Interviewer: This site on a cystatin-A-like protein from Mytilus mixes oily side chains with charged and polar ones. How does a nanobody cover the former while satisfying the latter?

The target: MADIIIGGYEDEQRSDVEVQALVDNNPEMRTDVQRARHGIDPGHMTSLTYRRQIVAGTNFIVKVFTENNEYLLLFIFQSLPYTKEQPKLTSLRVTSAIETF

The starting nanobody: QVQLQESGGGLVQAGGSLRLSCAASGSGFDTINIGWYRQAPGKQRELLASINFSDSPYYADSVKDRFTISRDNAKNTVYLQINSLKPEDTAVYYCNSLYFEGLFDIQQYWGQGTQVTVSS

Structure prediction before any mutation:
């Protein structure tokens, strides 16, 4: 059950097209992931599940599947729309198919 | 559990075309991603193309000019159109599905493969 409160993350949910777009629409997202992975290019990243936290903007934790058959958790901040900023990768962790977060 | 049945392989002359099919049964709405791979004798299995739940296709550089992946959701089938075939394309072609089993368990299933043989 998602619980939208300031400072709380909602429960893990299966991804949808809007979350996939969060990963796809920033052309720097793939490059930032590659940099954080010490040069390993993830290729296309298919979002699997996510959690989100409403702040001044939105924090996302997005579990993705890469073209290297790897699973990553992407920590992404999306600022409020009036800023016109792209979503920003803030950190990254390697994970597994079955790990819940 | 998702089950995958490949078809459409065979013997074809160089320059020809084939359309491979991957029919999925079971829980089609739980499928996240379907990919096509191939494995030639003595070589590692390589990813060729994939298509995800948002219909976003991916192509490996080696095949992007000649191969097209598409999905027919009404038939629960993913196709790989392979054109301008070369003897180097001779391999067993496999489809692979990434899917949810249960709430958040992510699993992969491989089909049995279909042989493509390209004569010179």
């Amino acid at each position: 059950m998602a619980d939208i409160i300031i400072g709380g993350y909602e429960d893990e949910q299966r991804s949808d097209v809007e979350v996939q777009a969060l990963v796809d629409n920033n052309p720097e997202m793939r490059t930032d992931v590659q940099r954080a992975r010490h040069g390993i290019d993830p290729g296309h990243m298919t979002s699997l599940t996510y959690r989100r936290q409403i702040v001044a903007g939105t924090n996302f934790i997005v579990k993705v599947f890469t073209e290297n058959n790897e699973y990553l958790l992407l920590f992404i901040f999306q600022s409020l729309p009036y800023t016109k900023e792209q979503p920003k990768l803030t950190s990254l962790r390697v994970t597994s198919a079955i790990e819940t977060f | 559990q998702v089950q995958l049945q490949e078809s459409g392989g065979g013997l074809v002359q160089a320059g020809g075309s084939l359309r491979l099919s991957c029919a999925a049964s079971g829980s089609g709405f739980d499928t996240i991603n379907i990919g096509w791979y191939r494995q030639a004798p003595g070589k590692q299995r390589e990813l060729l193309a994939s298509i995800n739940f948002s219909d976003s296709p991916y192509y490996a550089d080696s095949v992007k000019d000649r191969f097209t992946i598409s999905r027919d959701n009404a038939k629960n089938t993913v196709y790989l159109q392979i054109n301008s075939l070369k003897p180097e394309d001779t391999a067993v072609y496999y489809c692979n599905s990434l899917y949810f089993e249960g709430l958040f368990d992510i699993q992969q299933y491989w089909g049995q493969g279909t042989q493509v043989t390209v004569s010179s």

Designer: The structures and outcomes are all model predictions, untested by experiment. Numbering runs sequentially along each chain, not by an antibody scheme. Substitutions are always in the nanobody; the residues they contact are the target's.

Interviewer: Take leucine 98 to serine and isoleucine 106 to leucine, both in CDR3. Leu98 rests on Phe65, and Ile106 on Leu48, Tyr71 and Ala97. Which is predicted to bind tighter, variant or start?

Designer: The start, by a wide predicted margin. The variant has no reliable placement; serine may leave Phe65 poorly covered.

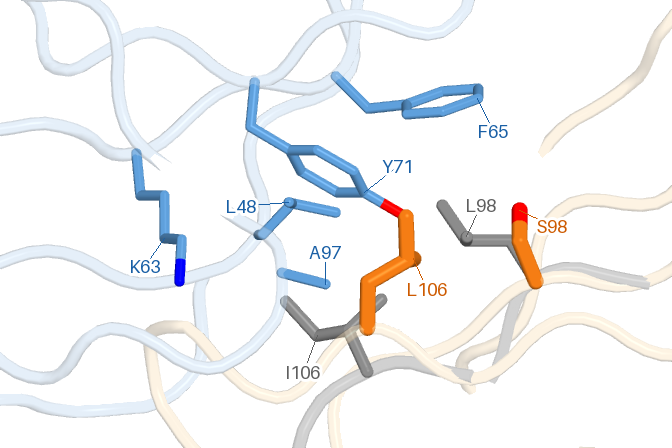
Leucine 98 to serine and isoleucine 106 to leucine, overlaid near Phe65 and Tyr71, with old side chains gray, new orange and target residues blue. These views use one predicted model apiece and draw its polar contacts as dashes; the text follows the consensus of the predictions, so the two can differ.

Interviewer: Within CDR3, try leucine 98 to phenylalanine, leucine 103 to phenylalanine and phenylalanine 104 to leucine. Leu103's backbone hydrogen-bonds to Arg14; Phe104 lies against Glu12, Gln13 and Arg14. Your estimate?

Designer: Binding weakens greatly, by this estimate. The pose is uncertain, leaving the cause unclear.

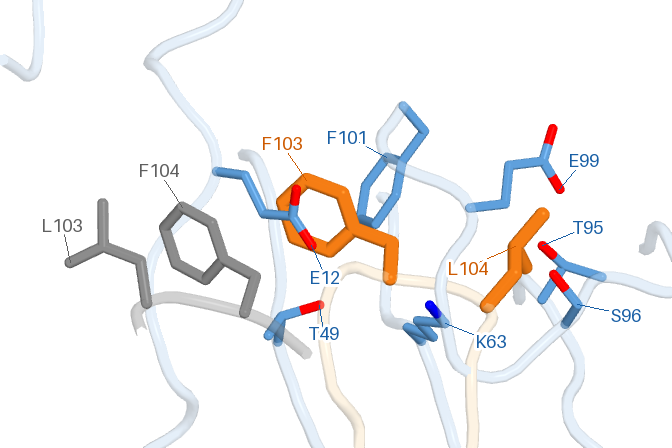
Leucine 103 to phenylalanine and phenylalanine 104 to leucine, overlaid near Glu12 and Thr49.

Interviewer: Leucine 98 to proline, with phenylalanine 100 to leucine, whose original ring meets Arg14 and Thr49: is predicted binding weaker or stronger?

Designer: Much weaker, most likely, with no dependable pose. Proline might distort CDR3.

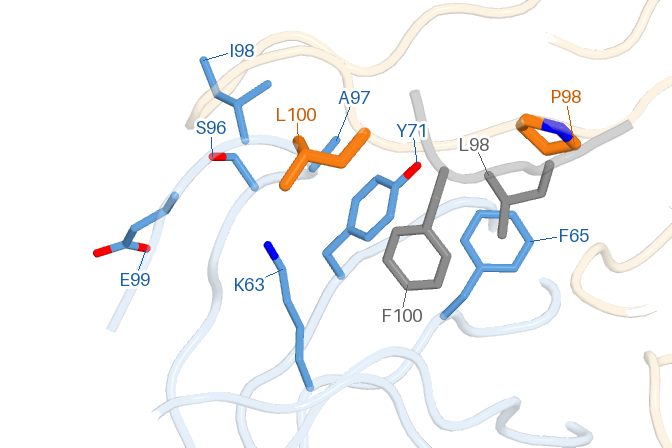
Leucine 98 to proline and phenylalanine 100 to leucine, overlaid near Phe65 and Tyr71.

Interviewer: In CDR2, Tyr58 touches His44 and Glu67. Is tyrosine 58 to valine, with isoleucine 106 to valine, harmful or helpful?

Designer: Very harmful, the model suggests. Placement is uncertain, but both side chains shrink, perhaps losing reach.

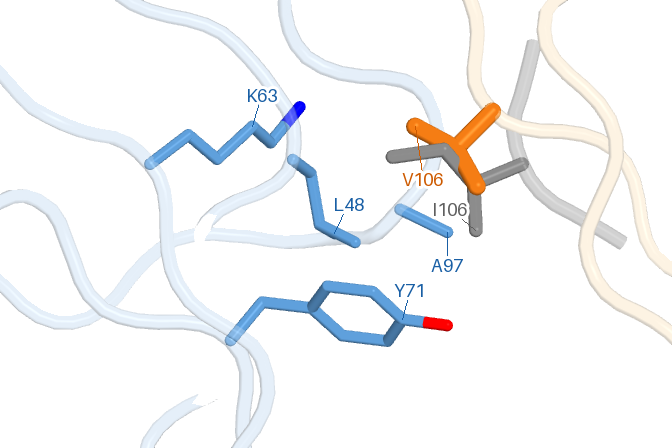
Isoleucine 106 to valine, near Leu48, Tyr71 and Ala97.

Interviewer: Phe53, in CDR2, contacts Ser15, Asp16, Val17 and Thr46. Compare phenylalanine 53 to histidine plus tyrosine 58 to leucine with the start.

Designer: The start is predicted to bind far tighter. No convincing pose emerges; either original ring could matter.

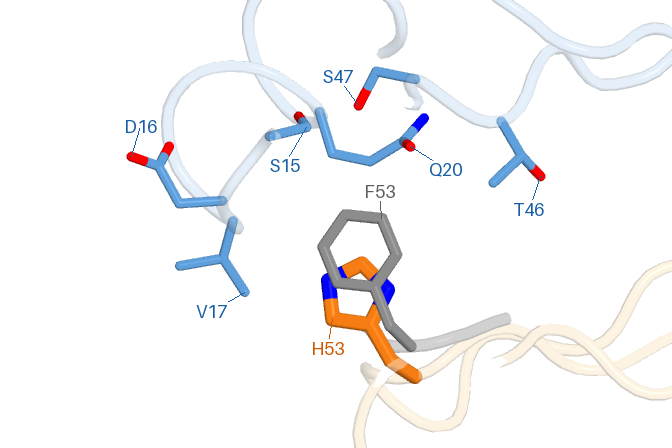
Phenylalanine 53 to histidine, overlaid near Ser15, Asp16 and Val17.

Interviewer: Asn52, in CDR2, leans on Thr46. What do you estimate for asparagine 52 to threonine, leucine 98 to valine and isoleucine 106 to glutamine?

Designer: Much weaker predicted binding, without a settled pose. Glutamine's polar amide may suit Leu48's oily surroundings poorly.

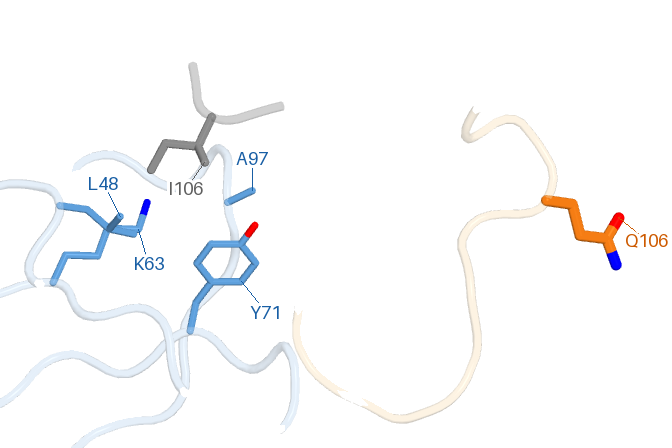
Isoleucine 106 to glutamine, overlaid near Leu48 and Tyr71.

Interviewer: With phenylalanine 53 to histidine and phenylalanine 100 to methionine, is the variant predicted to bind weaker or stronger?

Designer: Far weaker, by prediction. The pose is unresolved, though flexible methionine may cover Arg14 less well than a flat ring.

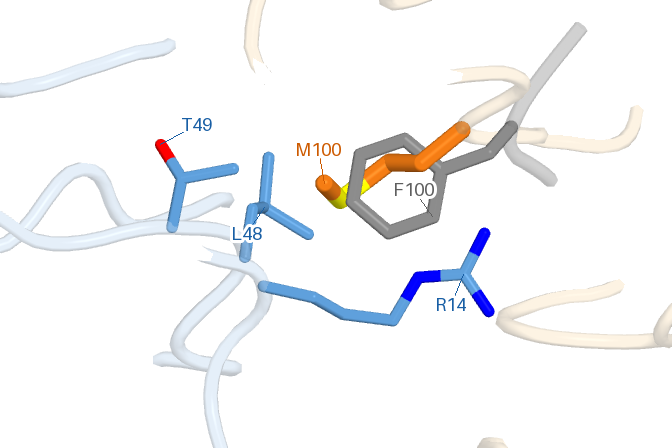
Phenylalanine 100 to methionine, near Arg14 and Thr49.

Interviewer: Asn33, in CDR1, only grazes Thr46. Is asparagine 33 to leucine, with isoleucine 106 to proline, harmful or helpful?

Designer: Helpful, by prediction, making this the best design so far. Leu33 reaches Phe65, and Pro106 keeps isoleucine's partners. Phe53 also gains Gln20, Phe100 gains Leu48, and Phe104 gains Thr49. Added hydrophobic burial or a stiffer CDR3 could be responsible.

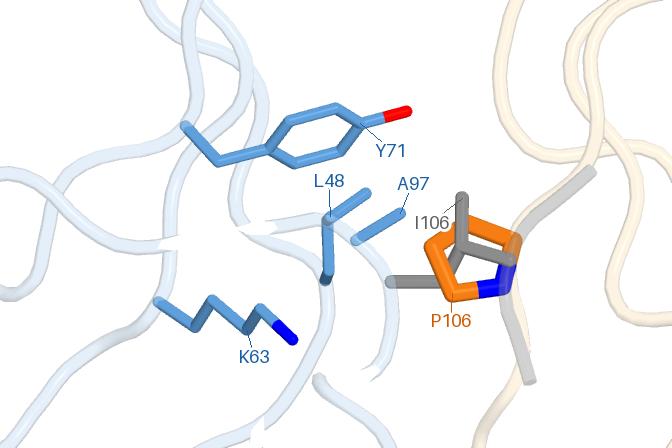
Isoleucine 106 to proline, near Leu48, Tyr71 and Ala97.

Interviewer: At those interface positions in CDR2 and CDR3, try phenylalanine 53 to leucine, leucine 103 to isoleucine and proline 106 to phenylalanine. Which design is expected to bind tighter?

Designer: The best design so far, by a large predicted margin. The variant's position is doubtful; phenylalanine may crowd Pro106's niche.

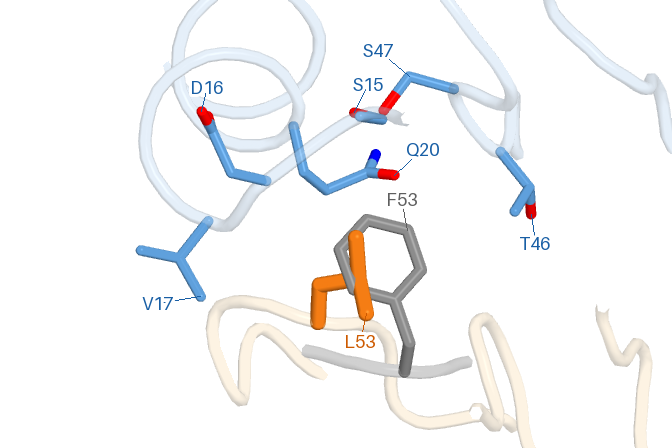
Phenylalanine 53 to leucine, near Ser15, Asp16 and Val17.

Interviewer: In CDR2, Ser54 now only brushes Val17 and Gln20, and Pro57 makes no lasting contact. Your estimate for serine 54 to alanine with proline 57 to isoleucine?

Designer: Binding strengthens, by this estimate, so both carry forward. Ala54 settles against Val17 and Gln20, which Phe53 releases. Asn52 gains a hydrogen bond to Gln20, and Ser56 one to Asp24. Ile57 stays clear, but removing proline may let the loop adjust.

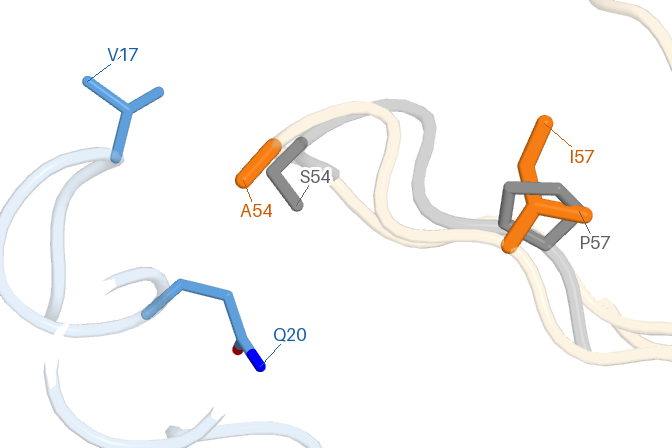
Serine 54 to alanine and proline 57 to isoleucine, with Val17 and Gln20.

Interviewer: Ser56 hydrogen-bonds to Asp24 and His44, and Leu103's backbone to Arg14. Serine 56 to glutamate with leucine 103 to aspartate: is modelled binding weaker or stronger?

Designer: Much weaker, most likely. Asp103 keeps the backbone bond, but Glu56 puts negative charge beside Asp24, suggesting repulsion. Asn52 loses its Gln20 bond, and Ala54 leaves Val17.

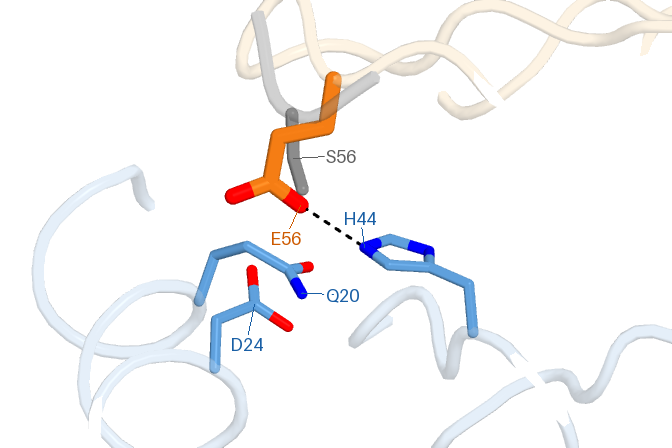
Serine 56 to glutamate, near Asp24 and His44.

Interviewer: Consider glycine 28 to threonine and threonine 31 to isoleucine in CDR1, with tyrosine 99 to valine in CDR3. None of the originals consistently touches the target. Harmful or helpful?

Designer: Helpful, the model suggests, and this becomes the best design so far. The replacements make no steady contact either, so contacts don't explain it.

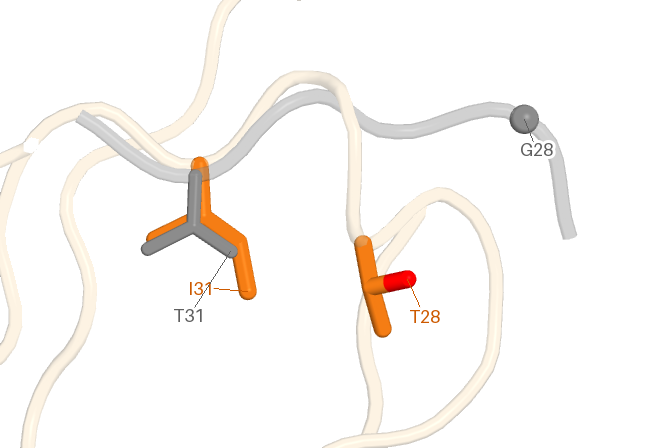
Glycine 28 to threonine and threonine 31 to isoleucine, overlaid with no target residue nearby.

Interviewer: Phe53 now covers Ser15 and Asp16; Tyr58 still meets His44 and Glu67. How does phenylalanine 53 to threonine with tyrosine 58 to phenylalanine compare?

Designer: The best design so far is predicted to bind much tighter. Phe58 keeps tyrosine's partners and the binder's Asp105 picks up Ile98, but Thr53 loses steady contact, making the missing ring my main suspect.

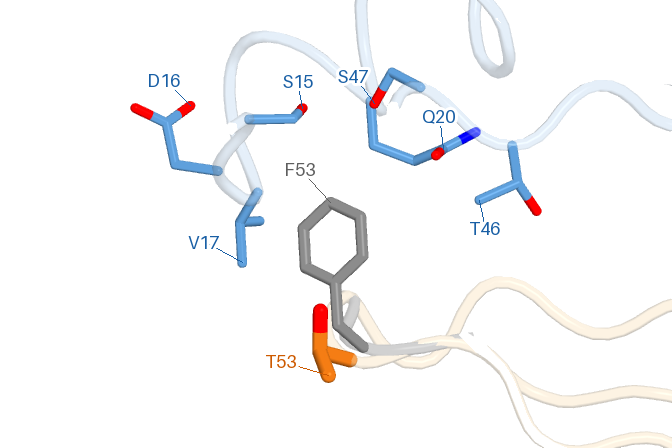
Phenylalanine 53 to threonine, near Ser15 and Asp16.

Interviewer: Leu33 sits on Phe65, and Asn52 hydrogen-bonds to Gln20 and Thr46. Your estimate for leucine 33 to valine with asparagine 52 to tyrosine?

Designer: Binding weakens, by this estimate. Val33 merely skims Thr46, and Tyr52 bonds to His44 instead. Phe53 regains Val17, but Ala54 loses its packing and Ser56 its Asp24 bond. Valine seems too short, tyrosine too bulky.

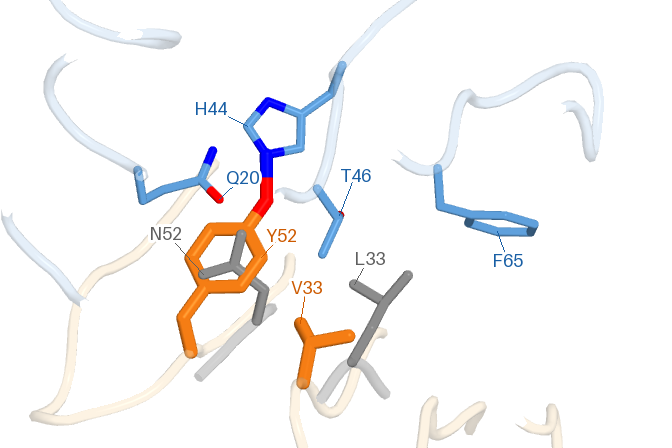
Leucine 33 to valine and asparagine 52 to tyrosine, near Phe65, Thr46 and His44.

Interviewer: Gln108, in CDR3, lightly touches Phe65 and Asn69. Asparagine 52 to valine with glutamine 108 to threonine: is expected binding weaker or stronger?

Designer: Far weaker, most likely. Val52 touches Gln20 but lacks asparagine's hydrogen-bonding amide, a plausible cause. Thr108 just grazes Phe65, Leu33 shifts from Phe65 to Thr46, and Ser56 loses Asp24.

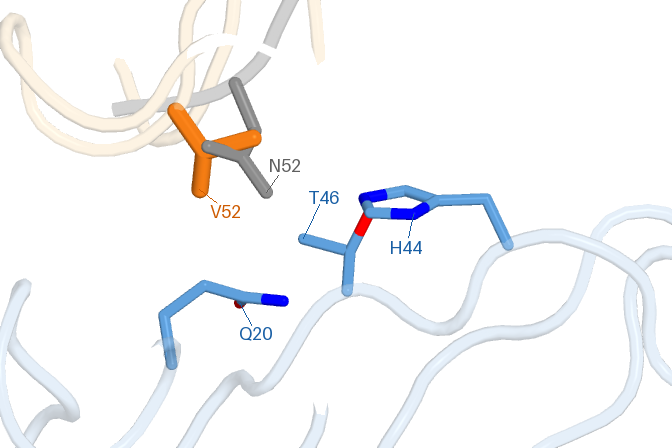
Asparagine 52 to valine, near Gln20 and Thr46.

Interviewer: Pro106 nestles against Leu48, Tyr71 and Ala97. Is proline 106 to alanine, with leucine 103 to phenylalanine, harmful or helpful?

Designer: Harmful, by prediction. Phe103 retains the backbone bond to Arg14 and Asp105 gains Ile98, but Ala106 hardly reaches proline's partners, probably underfilling that spot.

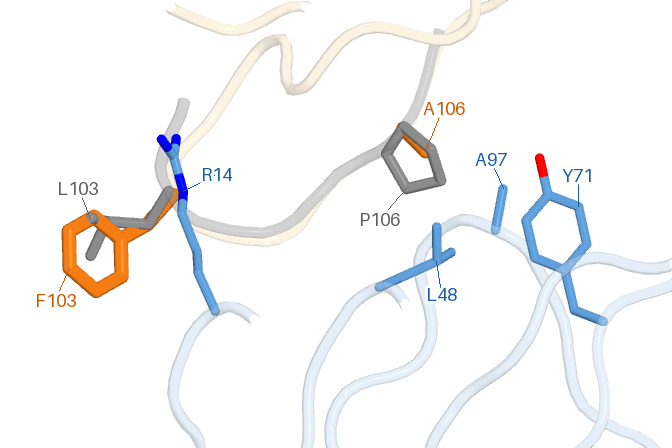
Proline 106 to alanine and leucine 103 to phenylalanine, near Tyr71 and Arg14.

Interviewer: Phe100 spans Arg14, Leu48 and Thr49. Compare asparagine 52 to proline, phenylalanine 100 to tryptophan and leucine 103 to lysine with the best design so far.

Designer: The variant is predicted to bind far more weakly. Trp100 and Lys103 keep the old contacts, but Pro52 disengages. Asp30 loses its salt bridge to Arg14, Phe53 leaves Asp16, and Leu33 trades Phe65 for Thr46. Tyr58 bonding to Glu67 and Asp105 touching Ile98 apparently cannot compensate.

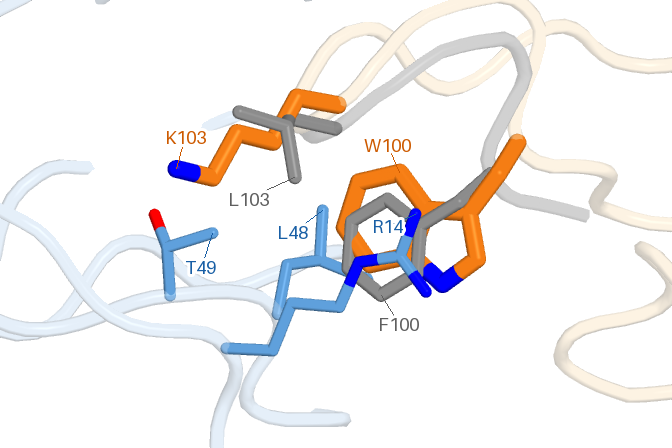
Phenylalanine 100 to tryptophan and leucine 103 to lysine, near Arg14 and Thr49.

Interviewer: Which design leads overall?

Designer: The one carrying Thr28, Ile31, Leu33, Ala54, Ile57, Val99 and Pro106. It is predicted to bind far better than the start, with a confidently modelled interface.

Its sequence: QVQLQESGGGLVQAGGSLRLSCAASGSTFDIILIGWYRQAPGKQRELLASINFADSIYYADSVKDRFTISRDNAKNTVYLQINSLKPEDTAVYYCNSLVFEGLFDPQQYWGQGTQVTVSS

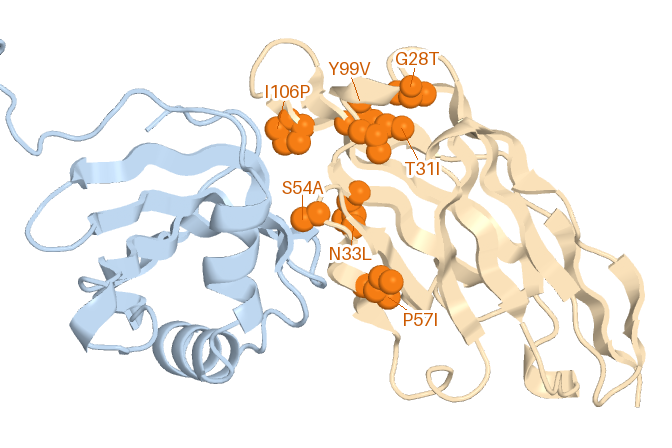
The final complex, with target pale blue, binder pale orange and changed side chains as orange spheres.

Interviewer: So what does this target want?

Designer: The predictions favor hydrophobic cover for its strands: Leu33 and Leu98 on Phe65, Ile32 on Leu48, and compact Pro106 against Leu48, Tyr71 and Ala97. Around the target's Arg14, they favor Asp30's negative charge, the Phe100 and Phe104 rings, and backbone hydrogen bonds from Gly102 and Leu103. In CDR2, they favor small polar Asn52 and Ser56 for hydrogen bonds, little Ala54 against Val17, and aromatic rings at 53 and 58.

They argue against negative charge beside the target's Asp24, losing the amide at binder position 52, and shrinking 33, 53 or 106 from these choices. Since substitutions always come in groups, each single-position preference remains an inference.